The target is a glutathione transferase from rosids, possibly a single domain of it: MGHQYGKKGEELVFWNSQKQAVVSNWIDVEDHKFEPPALELISELLTKPRNGLAPDLAVVAKAEAQLAKVLDVYEARLAEFKYLAADNYTIADVLHLPNLQALMETPAKKLIESRARVSAWCSEILARPAWAKVVEMKLKAHA

The starting binder is an 85-residue minibinder: SRHSLLRRIIRVVLKPFLSRKGNTRTMAYALQLESGIIAVFAEYEYDPNSGDVVSATYKIFDDDGEDILPDFSEEELEEIISAIN

The site is a largely helical surface of the target, running from Tyr89 to Pro98 and from Arg128 to Lys138. It offers greasy side chains such as Ile91, Val94 and Val134, along with positively charged ones such as Arg128 and Lys133. The binder meets it mainly with residues from four strands and a loop. All structures and binding outcomes here are computed, and none comes from an assay.

## Design 1: p.Ile37Val

Ile37, on the binder's third strand, rests against the target's Tyr89, Thr90 and Val94. Should the binder carry p.Ile37Val, its predicted affinity falls. No reliable binding arrangement emerges, so there are no new contacts to inspect. Valine is one carbon smaller and may fill this spot less well. The starting binder remains the parent sequence, the best so far and the base for the next replacement.

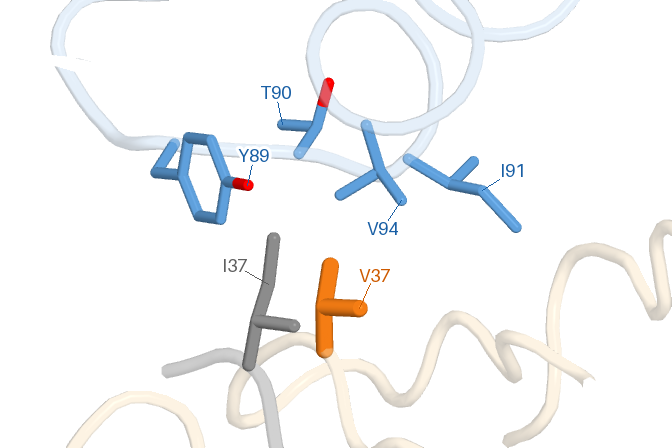
p.Ile37Val by the target's Tyr89, Thr90, Ile91 and Val94, with the old side chain gray, the new one orange and target residues blue. Dashes in these pictures mark polar contacts in a single prediction; the description keeps to bonds found in a majority of the models.

## Design 2: p.Ala39Phe

Ala39, on the same binder strand, makes no consistent contact with the target. For predicted binding, p.Ala39Phe is highly beneficial. The new ring lies against the target's Val94 and Ala130, the binder repositions, and its Phe61 reaches the target's Met137. Phenylalanine probably fills a hydrophobic gap that alanine is too small to span. This becomes the parent sequence.

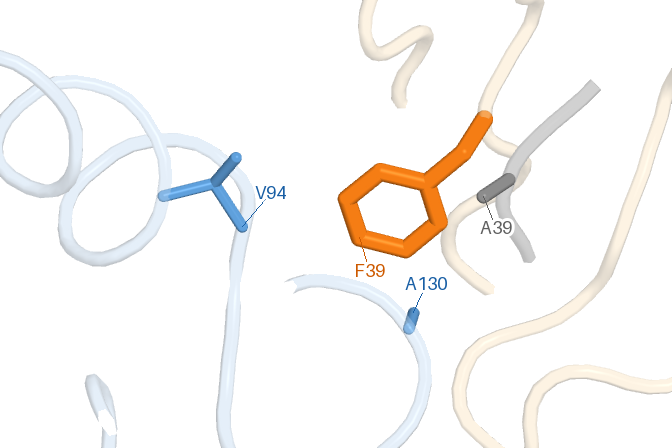
p.Ala39Phe with the target's Val94 and Ala130.

## Design 3: p.Ile10Val + p.Pro16Tyr

In the repositioned binder, Ile10 of the first strand only grazes the target's Val23, Ser24 and Ile27, while Pro16 has no lasting contact. When p.Ile10Val + p.Pro16Tyr is introduced into the parent sequence, modelled binding improves.

Val10 has no regular partner, but Tyr16 nestles among the target's Pro98, Trp131, Val134 and Lys138. The binder moves again: its Val13 gains Ile91 and its Phe41 gains Lys133, while its Gln32 loses a hydrogen bond to the Ile91 backbone and its Phe39 leaves Val94. Tyrosine's broad contact is a plausible cause, though this design cannot separate the two replacements. Both carry forward.

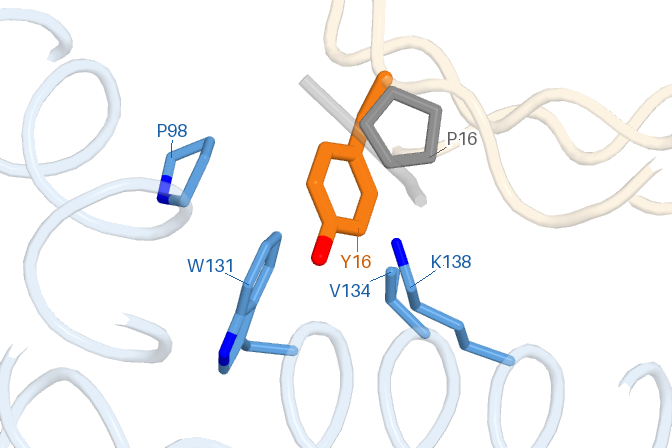
p.Pro16Tyr with the target's Pro98, Trp131, Val134 and Lys138.

## Design 4: p.Gln32Leu + p.Ile37Phe

The binder's Gln32, on the second strand, touches the target's Ile91, and its Ile37 touches Tyr89, Thr90, Ile91 and Val94. Predicted engagement of the target by the p.Gln32Leu + p.Ile37Phe variant is essentially unchanged. Both new side chains keep the old partners, though the binder's Asp63 slips off Tyr89. The added hydrophobic bulk may find nothing more to cover, or the effects may cancel. The parent sequence stays.

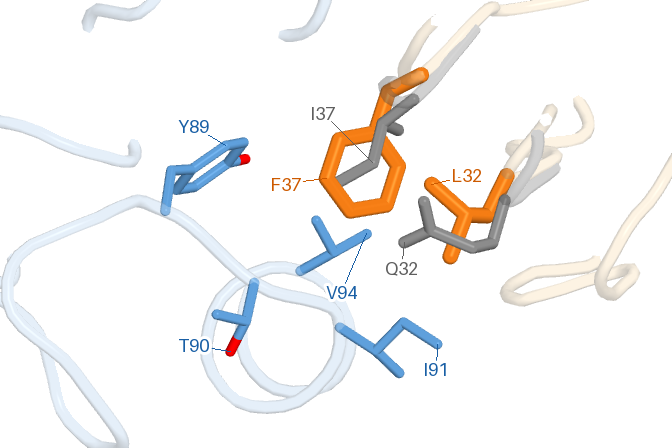
p.Gln32Leu + p.Ile37Phe with the target's Tyr89, Thr90, Ile91 and Val94.

## Design 5: p.Ile37Val

This replacement returns in the current parent sequence, where the binder's Ile37 spans the target's Tyr89, Thr90, Ile91 and Val94. Should the binder carry p.Ile37Val here, its affinity is expected to drop. Valine loses Tyr89 and the binder shifts, picking up contacts with the target's Ile27, Thr90 and Val94 through other residues. These apparently do not compensate for the shorter reach, and Ile37 stays.

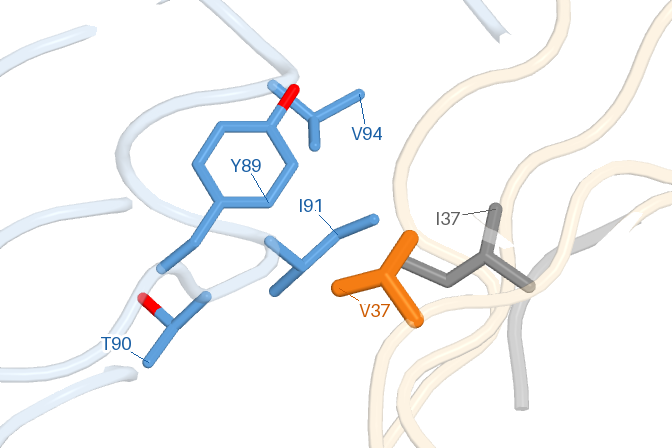
p.Ile37Val with the target's Tyr89, Thr90, Ile91 and Val94.

## Design 6: p.Tyr16Phe

The binder's Tyr16 sits against the target's Pro98, Trp131, Val134 and Lys138. For computed binding, p.Tyr16Phe is harmful. Phenylalanine keeps only Pro98 and Trp131. The binder shifts, recovering its Gln32 hydrogen bond but losing the one from its Phe17 backbone to Lys138. Tyrosine's hydroxyl may help seat the ring near the lysine, although it shows no hydrogen bond of its own. Tyr16 is retained.

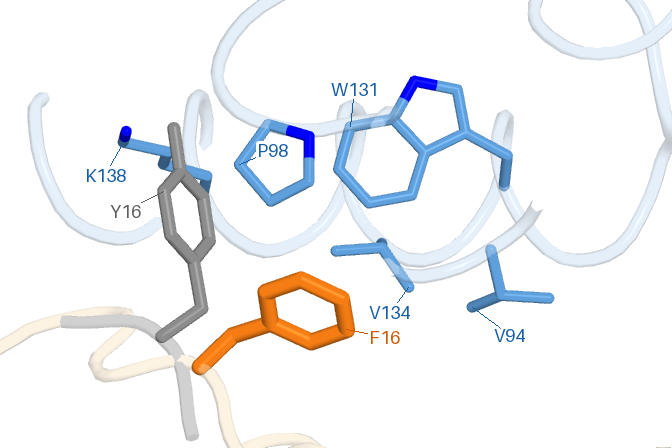
p.Tyr16Phe with the target's Pro98, Trp131, Val134 and Lys138.

## Design 7: p.Asp63Asn

Asp63, in a binder loop, touches the target's Tyr89, forms a salt bridge with Arg128 and makes a backbone-to-backbone hydrogen bond with Ala130. When p.Asp63Asn enters the parent sequence, predicted binding declines sharply, and the binder can no longer be placed with confidence. Asparagine is nearly the same shape but neutral, which points to the charge pairing with Arg128 as an anchor. Asp63 stays.

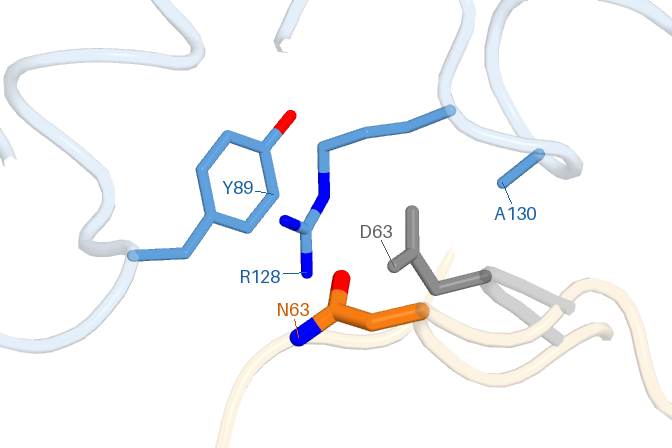
p.Asp63Asn with the target's Tyr89, Arg128 and Ala130.

## Design 8: p.Leu18Asp + p.Asp63Arg

The binder's Leu18, on the first strand, leans on the target's Met137 and Lys138, while its Asp63 holds Tyr89, Arg128 and Ala130. Modelled engagement by the p.Leu18Asp + p.Asp63Arg variant wanes steeply, again with no dependable arrangement. Arginine would face the like charge of Arg128, and aspartate would put a charge beside greasy Met137. Either could contribute, and neither is kept.

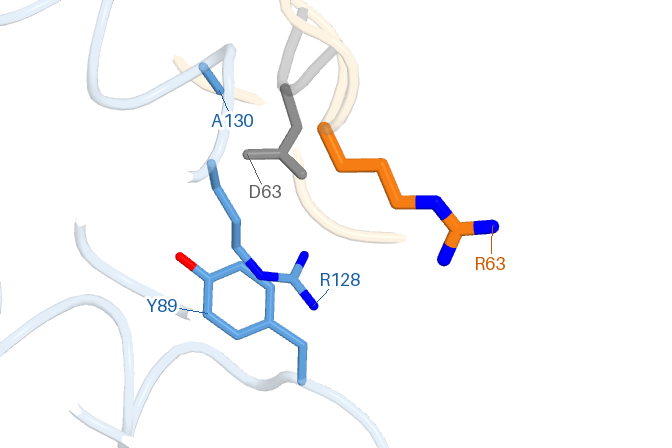
p.Asp63Arg with the target's Tyr89, Arg128 and Ala130.

## Design 9: p.Tyr16Trp

The binder's Tyr16 bridges from the target's Pro98 and Trp131 to Val134 and Lys138. Should the binder carry p.Tyr16Trp, its predicted affinity falls. Like phenylalanine, tryptophan keeps only Pro98 and Trp131, and the binder's Phe17 loses its backbone hydrogen bond. Gains elsewhere, at the target's Ile91 and Val94, do not offset this. With a smaller and a larger ring both faring worse, tyrosine's shape and polar tip seem to matter, and it stays.

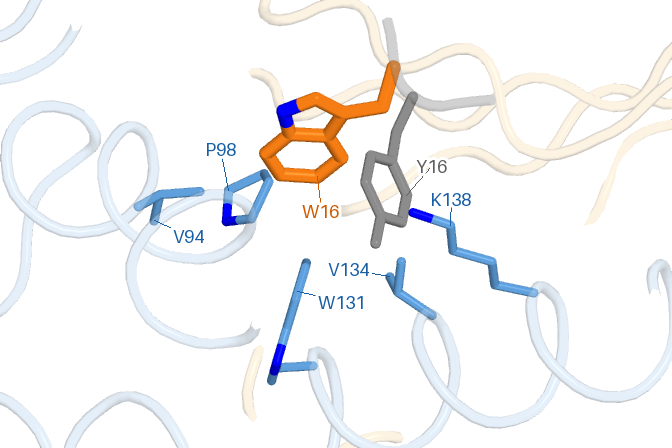
p.Tyr16Trp with the target's Pro98, Trp131, Val134 and Lys138.

## Design 10: p.Ser19Glu

Ser19, late in the binder's first strand, touches the target's Ala141. For predicted binding, p.Ser19Glu is detrimental. Glutamate keeps Ala141 and hydrogen-bonds to His142, but the binder's Phe17 loses its backbone bond to Lys138. A new polar contact near the edge of the site may be worth little if it disturbs the strand. The parent sequence keeps serine.

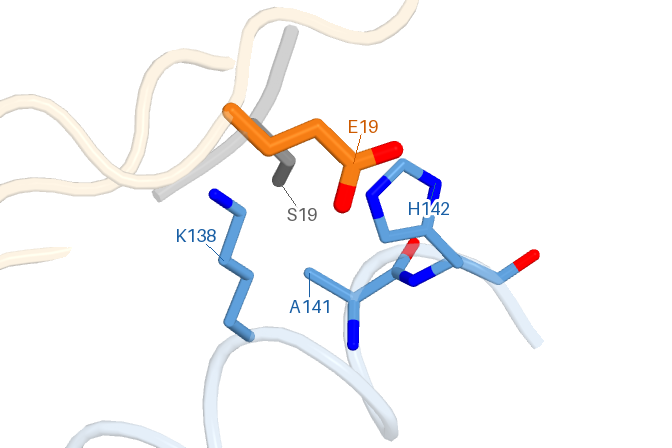
p.Ser19Glu with the target's Lys138, Ala141 and His142.

## Design 11: p.Ile37Tyr

The binder's Ile37 covers the target's Tyr89, Thr90, Ile91 and Val94. When p.Ile37Tyr is introduced, computed binding declines markedly. Tyrosine loses Thr90, and further off the binder's Ala28 leaves Val134 and its Phe17 loses the bond to Lys138. Phenylalanine was tolerated here, albeit alongside p.Gln32Leu, so the hydroxyl may be the difficulty, whether too long or too polar. Ile37 remains.

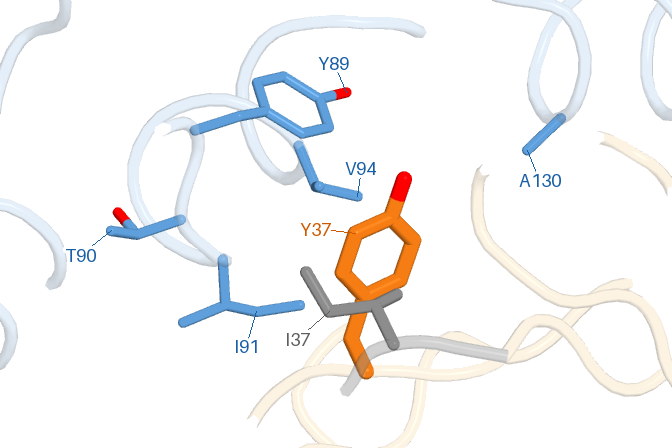
p.Ile37Tyr with the target's Tyr89, Thr90, Ile91 and Val94.

## Design 12: p.Leu14Trp

Leu14, on the binder's first strand, now touches only the target's Pro98. Predicted engagement by the p.Leu14Trp variant intensifies. Tryptophan spreads over the target's Val94, Leu95, Pro98 and Trp131 and hydrogen-bonds to the Val94 backbone. The binder's Phe39 regains Val94, while its Ile37 gives up Tyr89. An indole likely suits this hollow because it combines a broad greasy face with an NH that can reach a backbone carbonyl. This is the new parent sequence.

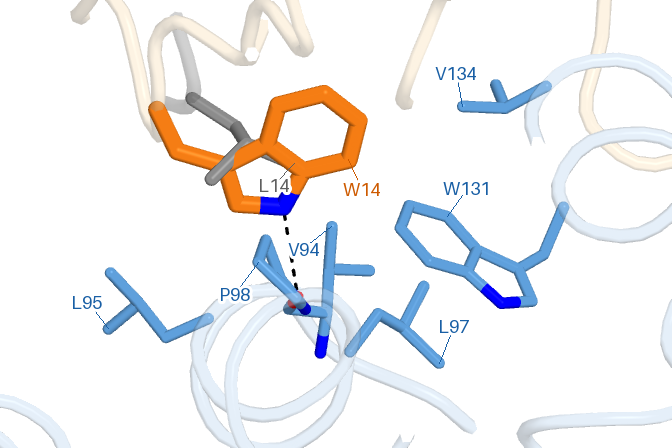
p.Leu14Trp with the target's Val94, Leu95, Pro98 and Trp131.

## Design 13: p.Trp14Met

The binder's Trp14 contacts the target's Val94, Leu95, Pro98 and Trp131, with a hydrogen bond to the Val94 backbone. Should the binder carry p.Trp14Met, its affinity is predicted to fall a long way. Methionine loses Leu95 and the hydrogen bond, though the binder's Ile37 recovers Tyr89. As with leucine, hydrophobicity alone seems insufficient without the ring's breadth or its donor. Trp14 stays.

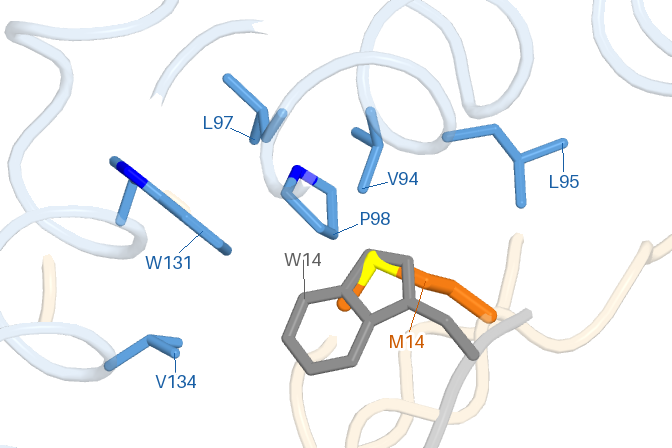
p.Trp14Met with the target's Val94, Leu95, Pro98 and Trp131.

## Design 14: p.Phe17Glu

The binder's Phe17 meets the target through a backbone hydrogen bond to Lys138. For modelled binding, p.Phe17Glu is inconsequential. Glutamate only brushes Lys138 and forms no salt bridge. This side chain probably contributes little, and the fainter contact cautions against treating the backbone bond as essential. The parent sequence is unchanged.

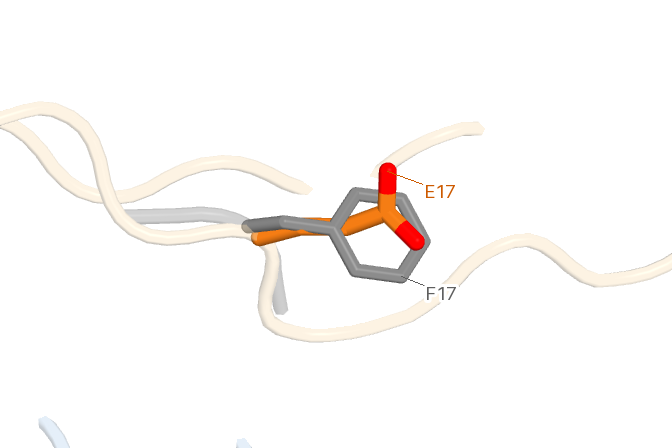
p.Phe17Glu, with no target residue near enough to be drawn.

## Design 15: p.Ala30Ile

Ala30, on the binder's second strand, just skims the target's Val94. When p.Ala30Ile is placed in the parent sequence, predicted binding deteriorates badly. Isoleucine does press on Val94, but the binder shifts. Its Trp14 loses both contact and hydrogen bond with Val94, and its Tyr16 leaves Trp131, while its Phe39 gains Val134. The extra bulk seems to crowd out more valuable interactions, so alanine is kept.

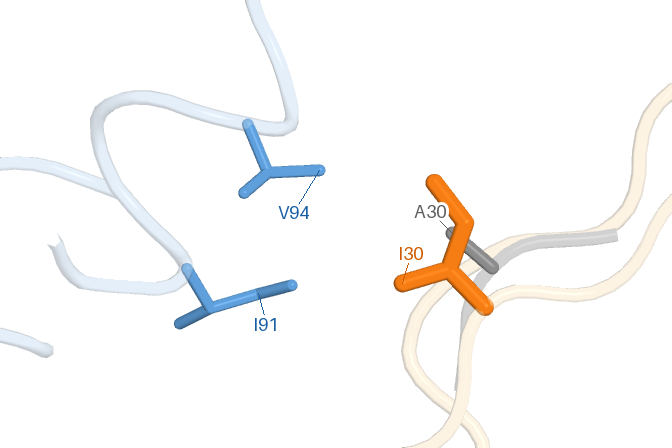
p.Ala30Ile with the target's Ile91 and Val94.

## Design 16: p.Val13Leu + p.Arg20Pro

On the binder's first strand, Val13 lies against the target's Ile91, Val94 and Leu95, and Arg20 has no persistent contact. Computed engagement by the p.Val13Leu + p.Arg20Pro variant weakens. Leucine keeps the same partners, proline finds none, and the binder's Ile37 loses Thr90. The contacts explain little, although both replacements generally suit a strand less well, proline especially. Neither carries forward.

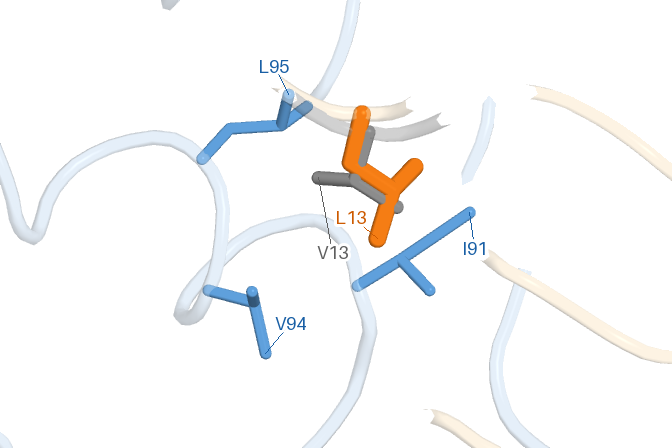
p.Val13Leu with the target's Ile91, Val94 and Leu95.

## Design 17: p.Phe39His

The binder's Phe39 rests on the target's Val94 and Ala130. Should the binder carry p.Phe39His, its expected affinity drops substantially. Histidine retains only Ala130. Its smaller, more polar ring is probably a poor match for this nonpolar patch, and Phe39 stays.

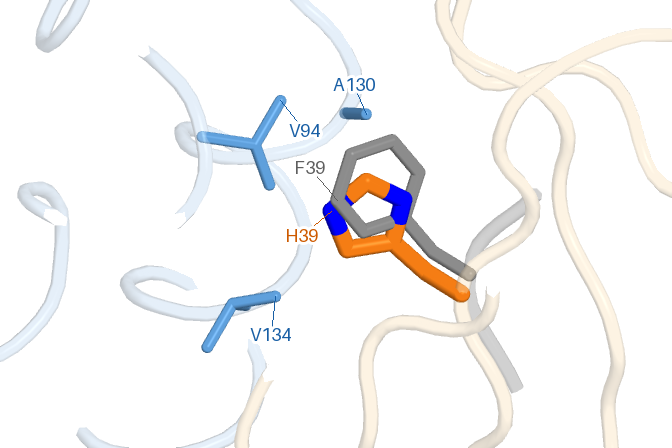
p.Phe39His with the target's Val94, Ala130 and Val134.

## Design 18: p.Phe39Tyr + p.Phe61Leu

The binder's Phe39 touches the target's Val94 and Ala130, and its Phe61, on the fourth strand, lies along Lys133. For predicted binding, p.Phe39Tyr + p.Phe61Leu makes little difference. Leucine keeps Lys133, and tyrosine keeps only Ala130. Histidine also lost Val94, so that contact alone cannot explain its outcome; a six-membered ring may be what counts, though the paired replacement leaves this uncertain. The parent sequence stands.

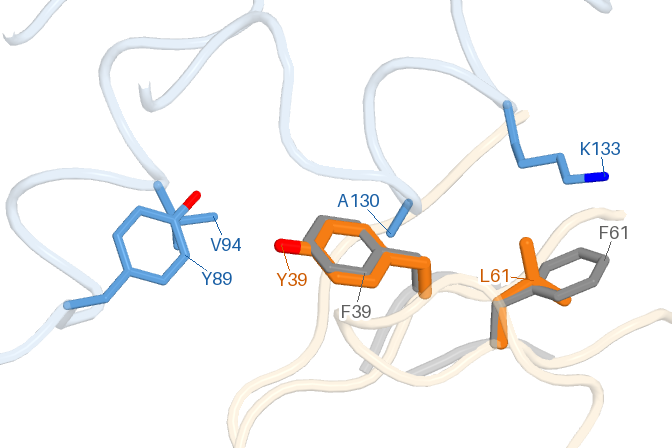
p.Phe39Tyr + p.Phe61Leu with the target's Val94, Ala130 and Lys133.

## What this target wants

The best overall is design 12, carrying p.Ile10Val + p.Leu14Trp + p.Pro16Tyr + p.Ala39Phe. It is predicted to bind far better than the starting binder, with a confidently modelled interface.

Its sequence: SRHSLLRRIVRVVWKYFLSRKGNTRTMAYALQLESGIIFVFAEYEYDPNSGDVVSATYKIFDDDGEDILPDFSEEELEEIISAIN

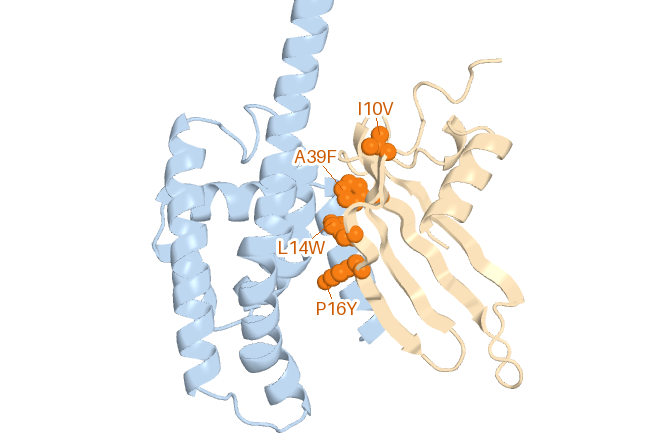
The final complex, with the target pale blue, the binder pale orange and side chains that differ from the start as orange spheres.

The predictions favor well-fitted aromatic rings over the target's hydrophobic surface. That means tryptophan at binder position 14, bonded to the Val94 backbone; tyrosine at 16, reaching from Pro98 to Lys138; and phenylalanine, or possibly tyrosine, at 39 over Ala130. They also favor aspartate at 63 opposite Arg128, isoleucine at 37 and a small residue at 30. The binder's Val13 and Phe41 add nonpolar contact around the target's Ile91 and Val134, respectively, while position 17 appears permissive.

They disfavor removing the negative charge at 63, leucine or methionine at 14, phenylalanine or tryptophan at 16, valine or tyrosine at 37, and alanine or histidine at 39. Extra contacts, such as those from glutamate at 19 or isoleucine at 30, are best avoided when they unsettle the interactions already in place.